Student: The target is molybdopterin-guanine dinucleotide biosynthesis protein B, from Rhodospirillales.
Target sequence: MRIIGIVGPSGSGKTSLLKLLIPELARRGLRVATVKHSHHGAQPDGPGDPGFEARAAGAVASLVAGPERWIKVCQESVGDEPSLNDVLARLTGADLVLIEGFKRYPHPKIEVHRPSHGRDPLWPTDASVVAVASDAPSLSGLDRPLLALGDIGAVADFLLTHCGFA
Starting binder: SKAEIAGKRLFDELVLAAKEIVYKGENIKDPKEVFEKLSSIYKKYVGKIKSRFPIEVFMNKKIYFIDLEVDGTQILRDENGNILEKKSQ

The predicted pose of the binder on its target:
């Protein structure tokens, strides 16, 4: 079982990327699962912070995906939230797990970054970022692969190679 | 709390069942059979949980919705929201 994170601020295109990437990986024969952890509160997103959405407090979801079917289980609760390791223990048998949230964990990540949004990127100070998916044709000082955000095939190719499926 | 522990256990069992259905259950063609499998797990936790468990199922090129409520209500809906099956405890 291989794991990789998808990180980026709200509105960066992270969710749109995942919606296209999951079916593409499943079409390539991978058993794909996801973990998403949403922090919910009454407060809107603050300047420079990762996005929070005003929703019910505490939700966890896990998607299990194959080539022709998937199931998403959600728990709507308040209180203690599972650790990343607890959720990953439930997903044994998946080929690849895509992690949204849990950004403080040291697992490898793809950063979604749009320079026009004016947010500082994570990759200069976060060695766990292994590639950047962006709408920019180049990023000054980038020492890791740059993936075109609209090229799902290239993102999937990178994941297969990096995670050792090639 | 006991309800939080039970909720975490139910989440675990539902995810494990989903894994079996998606990875190994290729002969399962009817969303009602998926609903029966998940409902049988949920029934062990009625009266012990304080969380609801909304579940989305994509199969047969369609999306189905399963709602497992705190009060023992279990509903399977098609993509238009029509009730296909309902159980009450």
């Amino acid at each position: 079982m291989r794991i990789i994170g998808i990180v980026g601020p709200s509105g960066s295109g992270k969710t749109s990327l995942l919606k296209l990437l999951i079916p593409e990986l499943a079409r390539r024969g991978l058993r794909v699962a996801t973990v998403k952890h949403s922090h919910h509160g009454a407060q809107p997103d603050g300047p420079g912070d990762p996005g929070f959405e005003a929703r019910a407090a505490g939700a966890v979801a896990s998607l299990v995906a194959g080539p022709e079917r998937w199931i998403k289980v959600c728990q709507e609760s308040v209180g203690d939230e599972p650790s990343l390791n607890d959720v990953l223990a439930r997903l044994t048998g998946a080929d690849l797990v895509l992690i949204e949230g849990f950004k403080r964990y040291p697992h490898p990540k793809i950063e979604v970054h749009r320079p026009s949004h004016g947010r500082d990127p994570l990759w200069p100070t976060d060695a766990s970022v292994v590639a950047v998916a962006s709408d920019a044709p180049s990023l000054s000082g980038l020492d890791r692969p740059l993936l075109a955000l609209g090229d799902i095939g290239a993102v999937a190719d990178f994941l297969l190679t990096h995670c050792g499926f090639a | 709390s006991k309800a939080e522990i039970a909720g975490k256990r139910l989440f675990d069992e539902l995810v494990l069942a989903a894994k079996e259905i998606v990875y190994k259950g290729e002969n399962i063609k009817d969303p009602k059979e998926v609903f029966e499998k998940l409902s049988s797990i949920y029934k062990k936790y009625v009266g012990k949980i304080k969380s609801r468990f909304p579940i989305e199922v994509f199969m047969n090129k369609k999306i189905y919705f399963i709602d497992l409520e705190v009060d023992g209500t279990q509903i399977l809906r098609d993509e238009n929201g029509n009730i296909l099956e309902k159980k009450s405890q």
Nothing here was measured in a lab: the structures are predicted, and each effect is called from how a structure prediction model rates the interface.

Student: Round one makes two replacements in the binder, K to I at position 19 and I to F at position 63. Rate the pair as positive, negative or null for affinity.

Tutor: Negative, most likely, and by a wide margin, so the starting design stays the running best. K19, on the first helix, packs on target V64 and L91, and its side chain hydrogen-bonds to the backbone of target R90 and T92. Isoleucine cannot make those bonds, which may explain much of the predicted loss. I63, on the second strand, packs on target W70. The variant gets no reliable predicted pose, so its own contacts can't be read, and the two effects can't be separated.

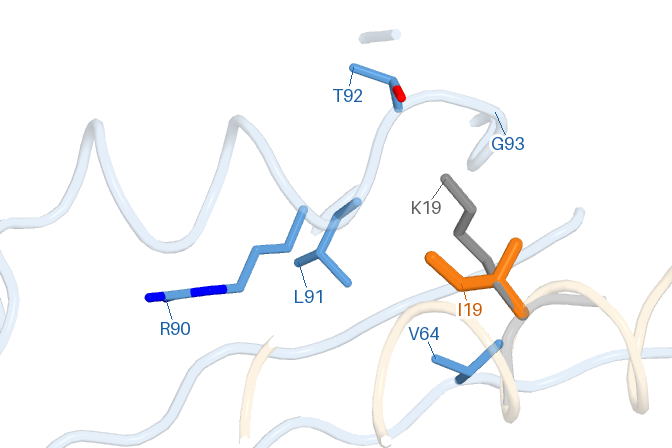
K19I near target residues V64, R90, L91, T92 and G93, with the old side chain gray, the new one orange and the target blue, the variant laid onto the earlier design's pose. These views use one predicted model apiece and draw its polar contacts as dashes; the text counts only contacts that most of the models share.

Student: Next, Y to W at position 23 and I to M at position 63. Does this variant bind more tightly or more loosely than the running best?

Tutor: Much more tightly, by prediction, and it becomes the running best. On the first helix, W23 keeps Y23's packing on target R31, V64, G93 and A94, and its side chain adds a hydrogen bond to the backbone of target A65. That extra bond is a plausible contributor. M63 still packs on target W70. The pair was tried together, so neither replacement earns sole credit.

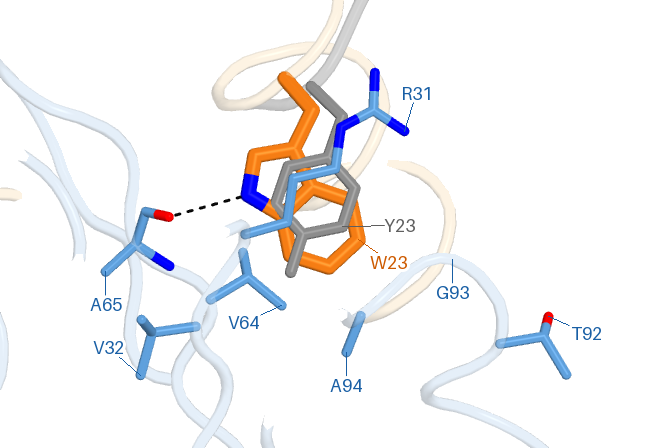
Y23W near target residues R31, V32, V64, A65, T92, G93 and A94.

Student: Now E to Q at position 20, on the first helix, with V to A at position 34, on the second. Tighter, looser or same?

Tutor: Same, as far as the model can tell, so the running best is unchanged. Residue 20 has no steady contact with the target as either E or Q. V34 only grazes target I71, and A34 loses even that. With so little at stake at either position, a neutral prediction is unsurprising.

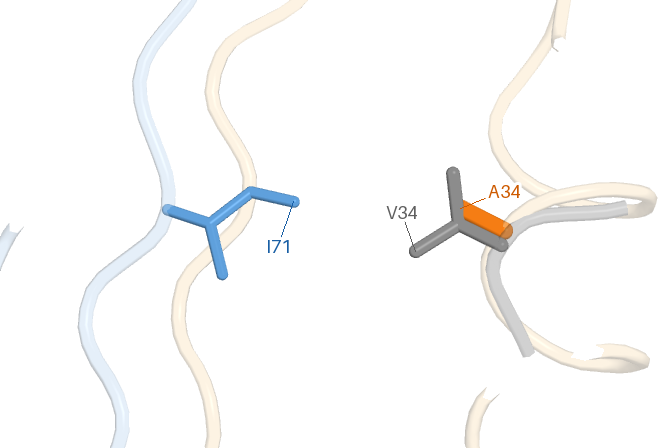
V34A near target residue I71.

Student: What about P to R at position 54, in the loop before the first strand, and V to N at position 57, on that strand? Positive, negative or null?

Tutor: Negative, most likely, and strongly so; neither is kept. P54 packs on target C74 and E76 and shares a backbone-to-backbone hydrogen bond with C74. V57 packs on target I71. Asparagine puts a polar group against that greasy isoleucine, a likely part of the problem. The predicted complex is too uncertain to show what R54 or N57 would touch.

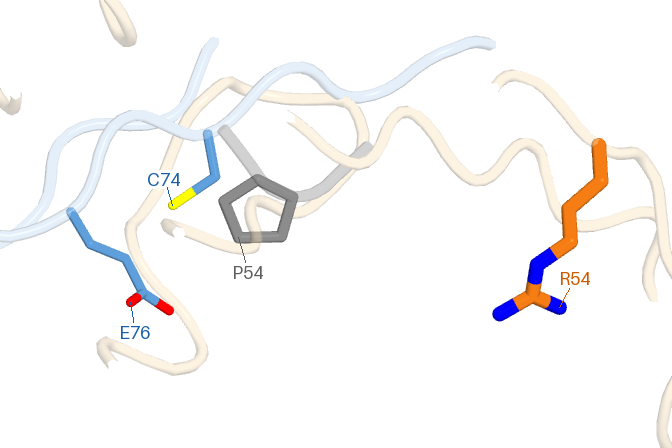
P54R near target residues C74 and E76, the variant laid onto the earlier design's pose.

Student: Then S to Y at position 51, in the same loop, and F to Y at position 58, on the first strand. Would that bind more tightly or more loosely?

Tutor: Neither; it is expected to bind about as well, and the running best stands. S51 packs on target Q75 and hydrogen-bonds to it and to the backbone of E76. Y51 gives all that up and packs on target S77 instead. Y58 keeps what F58 had: packing on target W70 and a backbone-to-backbone hydrogen bond with it. Tyrosine is still aromatic, which probably helps it stand in there.

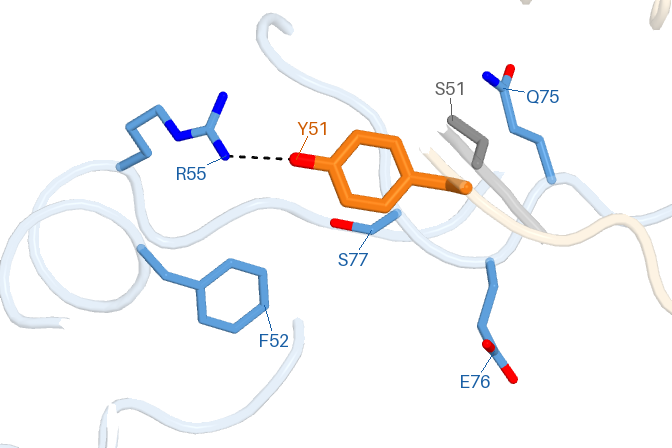
S51Y near target residues F52, R55, Q75, E76 and S77.

Student: Give a verdict on V to M at position 34 together with F to N at position 53, in the loop.

Tutor: Looser, by a large predicted margin, so neither is carried forward. V34 has only its slight touch on target I71, while F53 packs on target Q75. The model finds no dependable pose for the variant, so the contacts don't say which replacement does the harm.

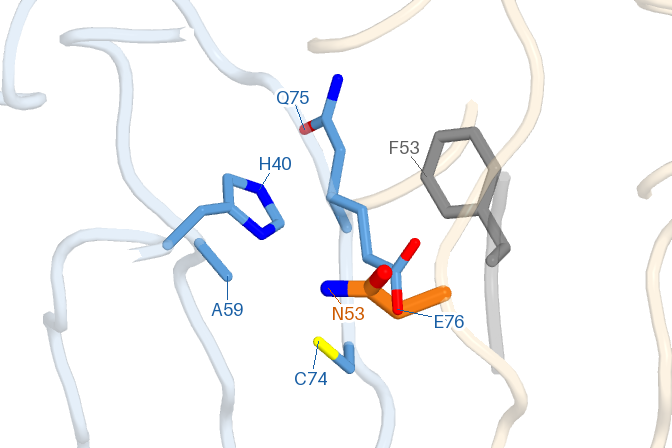
F53N near target residues H40, A59, C74, Q75 and E76, the variant laid onto the earlier design's pose.

Student: V to F at position 22, on the first helix, and E to D at position 26, in the loop after it. How do they rate for affinity?

Tutor: Negative, most likely, and heavily; the running best remains. V22 packs on target V64, A65, R69, W70 and I71. F22 keeps only the last three, and neighboring I21 loses its packing on I71. D26 does gain a backbone hydrogen bond to target R69, where E26 made only slight contact. Phenylalanine may simply be too large for V22's place, though the pair was not split.

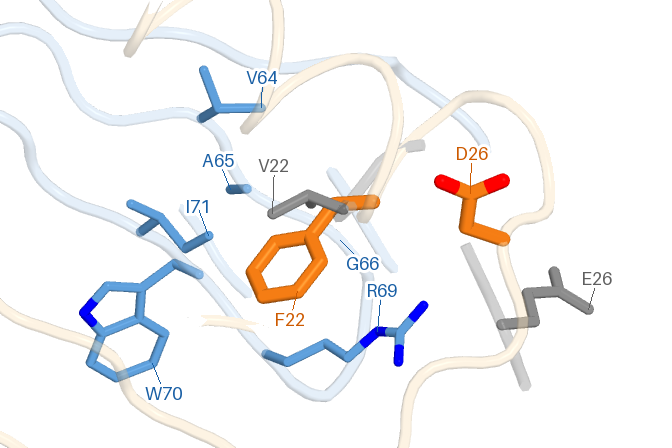
V22F and E26D near target residues V64, A65, G66, R69, W70 and I71.

Student: Next, V to G at position 57 and M to Q at position 63, one on each strand. More tightly or more loosely than the running best?

Tutor: Far more loosely, the model predicts, and both are dropped. V57 packs on target I71 and M63 on target W70. Glycine has no side chain to offer, and glutamine is polar where methionine is greasy, so lost hydrophobic packing is a reasonable suspect. No trustworthy pose exists to confirm it.

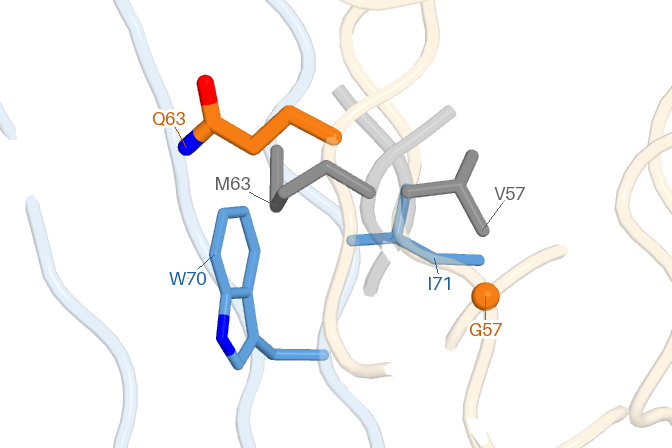
M63Q and V57G near target residues W70 and I71, the variant laid onto the earlier design's pose.

Student: Positions 51 and 58 again, this time S to E and F to W. Tighter, looser or same?

Tutor: Looser, and the predicted drop is large, so S51 and F58 stay. E51 still hydrogen-bonds to target Q75 but loses S51's bond to the backbone of E76, and now packs on E76 as well as Q75 and S77. Two negative charges side by side could be costly. W58 keeps F58's contacts with target W70, so the contacts give no clear case against it, but they don't clear it either.

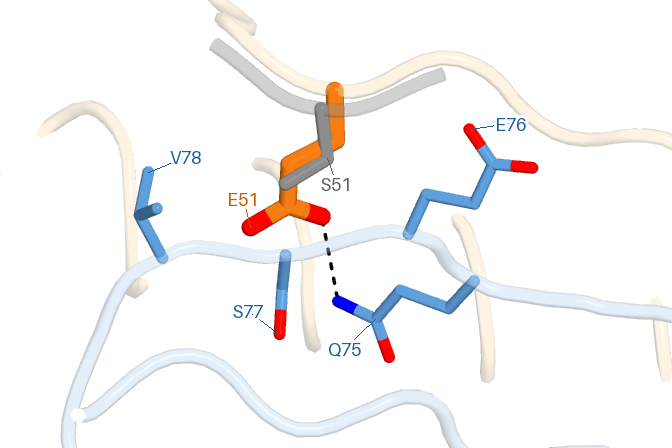
S51E near target residues Q75, E76, S77 and V78.

Student: How would you rate I to V at position 28 and F to M at position 53, both in loops?

Tutor: Null, most likely; the running best does not change. V28 keeps I28's backbone hydrogen bond to target R69, and M53 still packs on target Q75 as F53 does. Both replacements swap one hydrophobic side chain for another, which fits the neutral prediction.

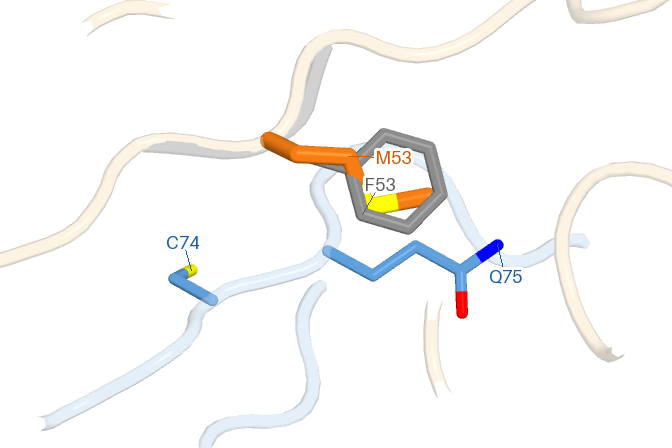
F53M near target residues C74 and Q75.

Student: F to N at position 58 and M to K at position 59, neighbors on the first strand. Does the variant bind more tightly or more loosely?

Tutor: Much more loosely, according to the prediction, so neither is adopted. F58 packs on target W70, and M59 packs on target R69. Asparagine gives up the aromatic ring, and lysine brings a positive charge to an arginine that is already positive. Either could hurt, and without a reliable pose the two can't be weighed.

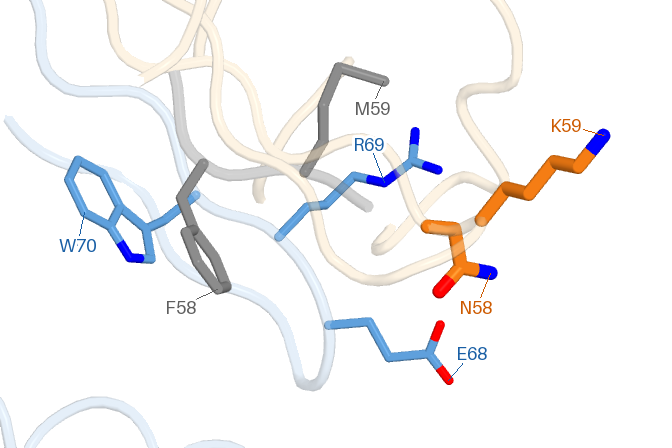
F58N and M59K near target residues E68, R69 and W70, the variant laid onto the earlier design's pose.

Student: Now R to A at position 52 and, once more, F to N at position 53. What is the verdict?

Tutor: Tighter, a plain predicted improvement, and this variant becomes the running best. It comes at a visible price: R52 had a salt bridge, packing and a backbone-to-backbone hydrogen bond with target E76, and A52 only brushes it. N53 packs on target C74 instead of Q75. The listed contacts don't explain the gain. F53N also appeared in the failed pair with V34M, so its effect seems to depend on its company.

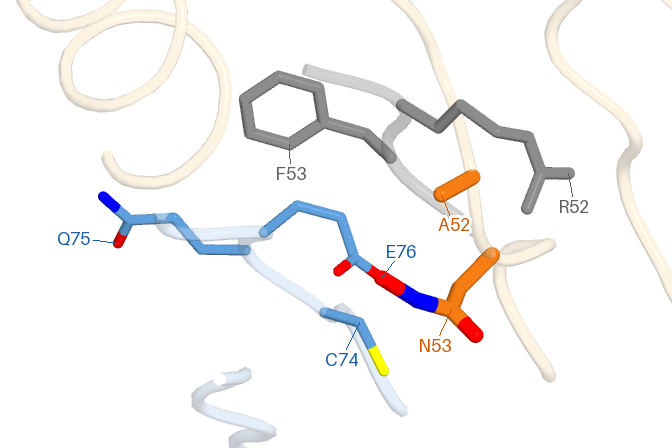
R52A and F53N near target residues C74, Q75 and E76.

Student: From that new running best, E to A at position 4, on the first helix, and I to F at position 28. Positive, negative or null?

Tutor: Negative, most likely, by a wide margin; both are rejected. Yet A4 packs on target V78, where E4 had only a light touch on V78 and G79, and F28 keeps the backbone hydrogen bond to target R69. The contacts do not account for the predicted loss.

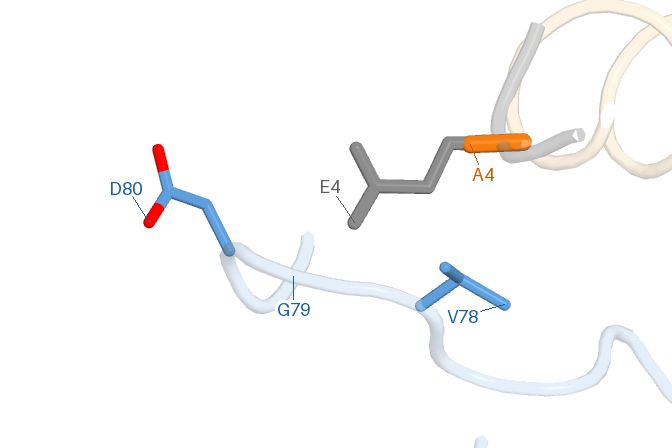
E4A near target residues V78, G79 and D80.

Student: N to R at position 53 and E to R at position 56, on the first strand. More tightly or more loosely?

Tutor: Far more loosely, by prediction, so N53 and E56 remain. E56 packs on target W70 and K72 and pairs with K72 through a backbone-to-backbone hydrogen bond. Arginine would set a positive charge beside the positive K72, a likely handicap. N53 packs on target C74, but the uncertain pose hides what R53 does.

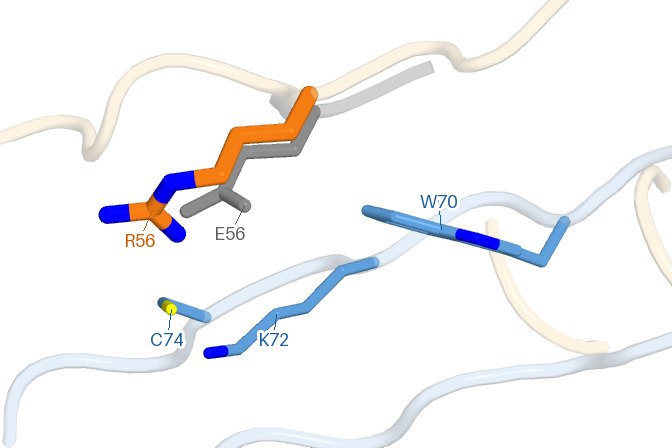
E56R near target residues W70, K72 and C74, the variant laid onto the earlier design's pose.

Student: And N back to F at position 53, with M to L at position 63?

Tutor: Looser, with a large predicted loss, so the running best holds. F53 returns to packing on target Q75, and L63 still packs on target W70. Elsewhere V15 loses its packing on target R90, but other contacts are gained, so the contacts leave the size of the drop unexplained.

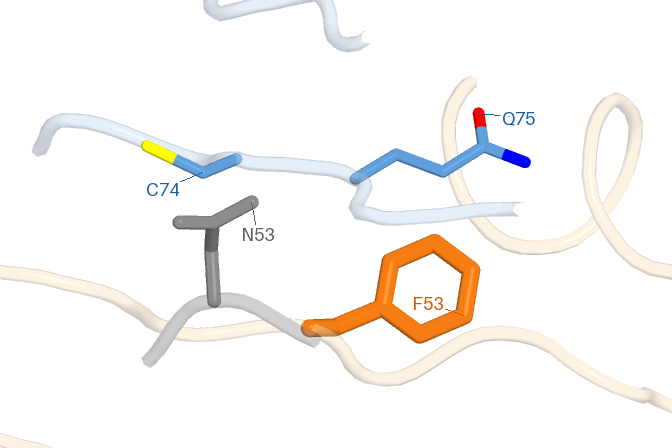
N53F near target residues C74 and Q75, the old binder laid onto the new pose.

Student: Which design comes out on top?

Tutor: The one from the R52A and F53N round, which also carries Y23W and I63M. It is predicted to bind far more tightly than the starting design.
Final binder: SKAEIAGKRLFDELVLAAKEIVWKGENIKDPKEVFEKLSSIYKKYVGKIKSANPIEVFMNKKMYFIDLEVDGTQILRDENGNILEKKSQ

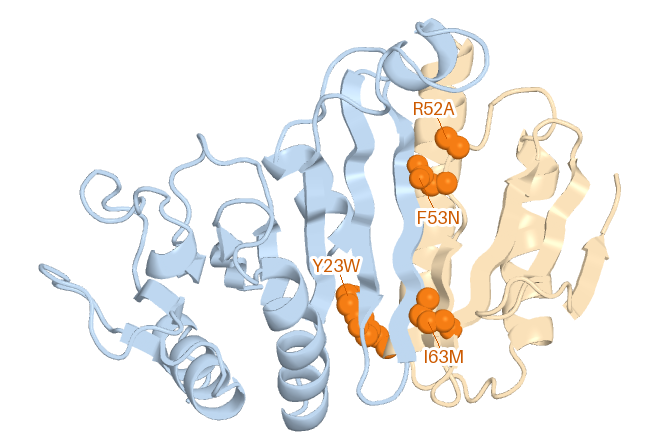
The whole final complex, target pale blue and binder pale orange, with the side chains that differ from the start as orange spheres.

Student: So what does this target want from a binder?

Tutor: The predictions favor a greasy face against target V64, W70, I71 and V73. On the first helix, F11, L14, A18, I21 and V22 supply it; on the strands, V57, F58 and M63 do. Polar replacements at 57, 58 and 63 appear only in pairs predicted to fail. Size matters too: V22F sat in a failing pair, while at 58 tyrosine was tolerated alongside S51Y.

At the helix's edge, the predictions favor a long, hydrogen-bonding lysine at 19 and a tryptophan at 23, which combines broad packing with a bond to the target's backbone. Charge should complement the target: D12 forms a salt bridge with target R90, though it was never varied, and E56 sits by K72. Avoid adding positive charge near R69 or K72, or negative charge near E76, bearing in mind that each such test had a partner.

The loop is harder to read. The salt bridge from R52 to target E76 looks expendable when F53N comes with it. N53 suits the final design, but its record elsewhere is mixed, so test it in context.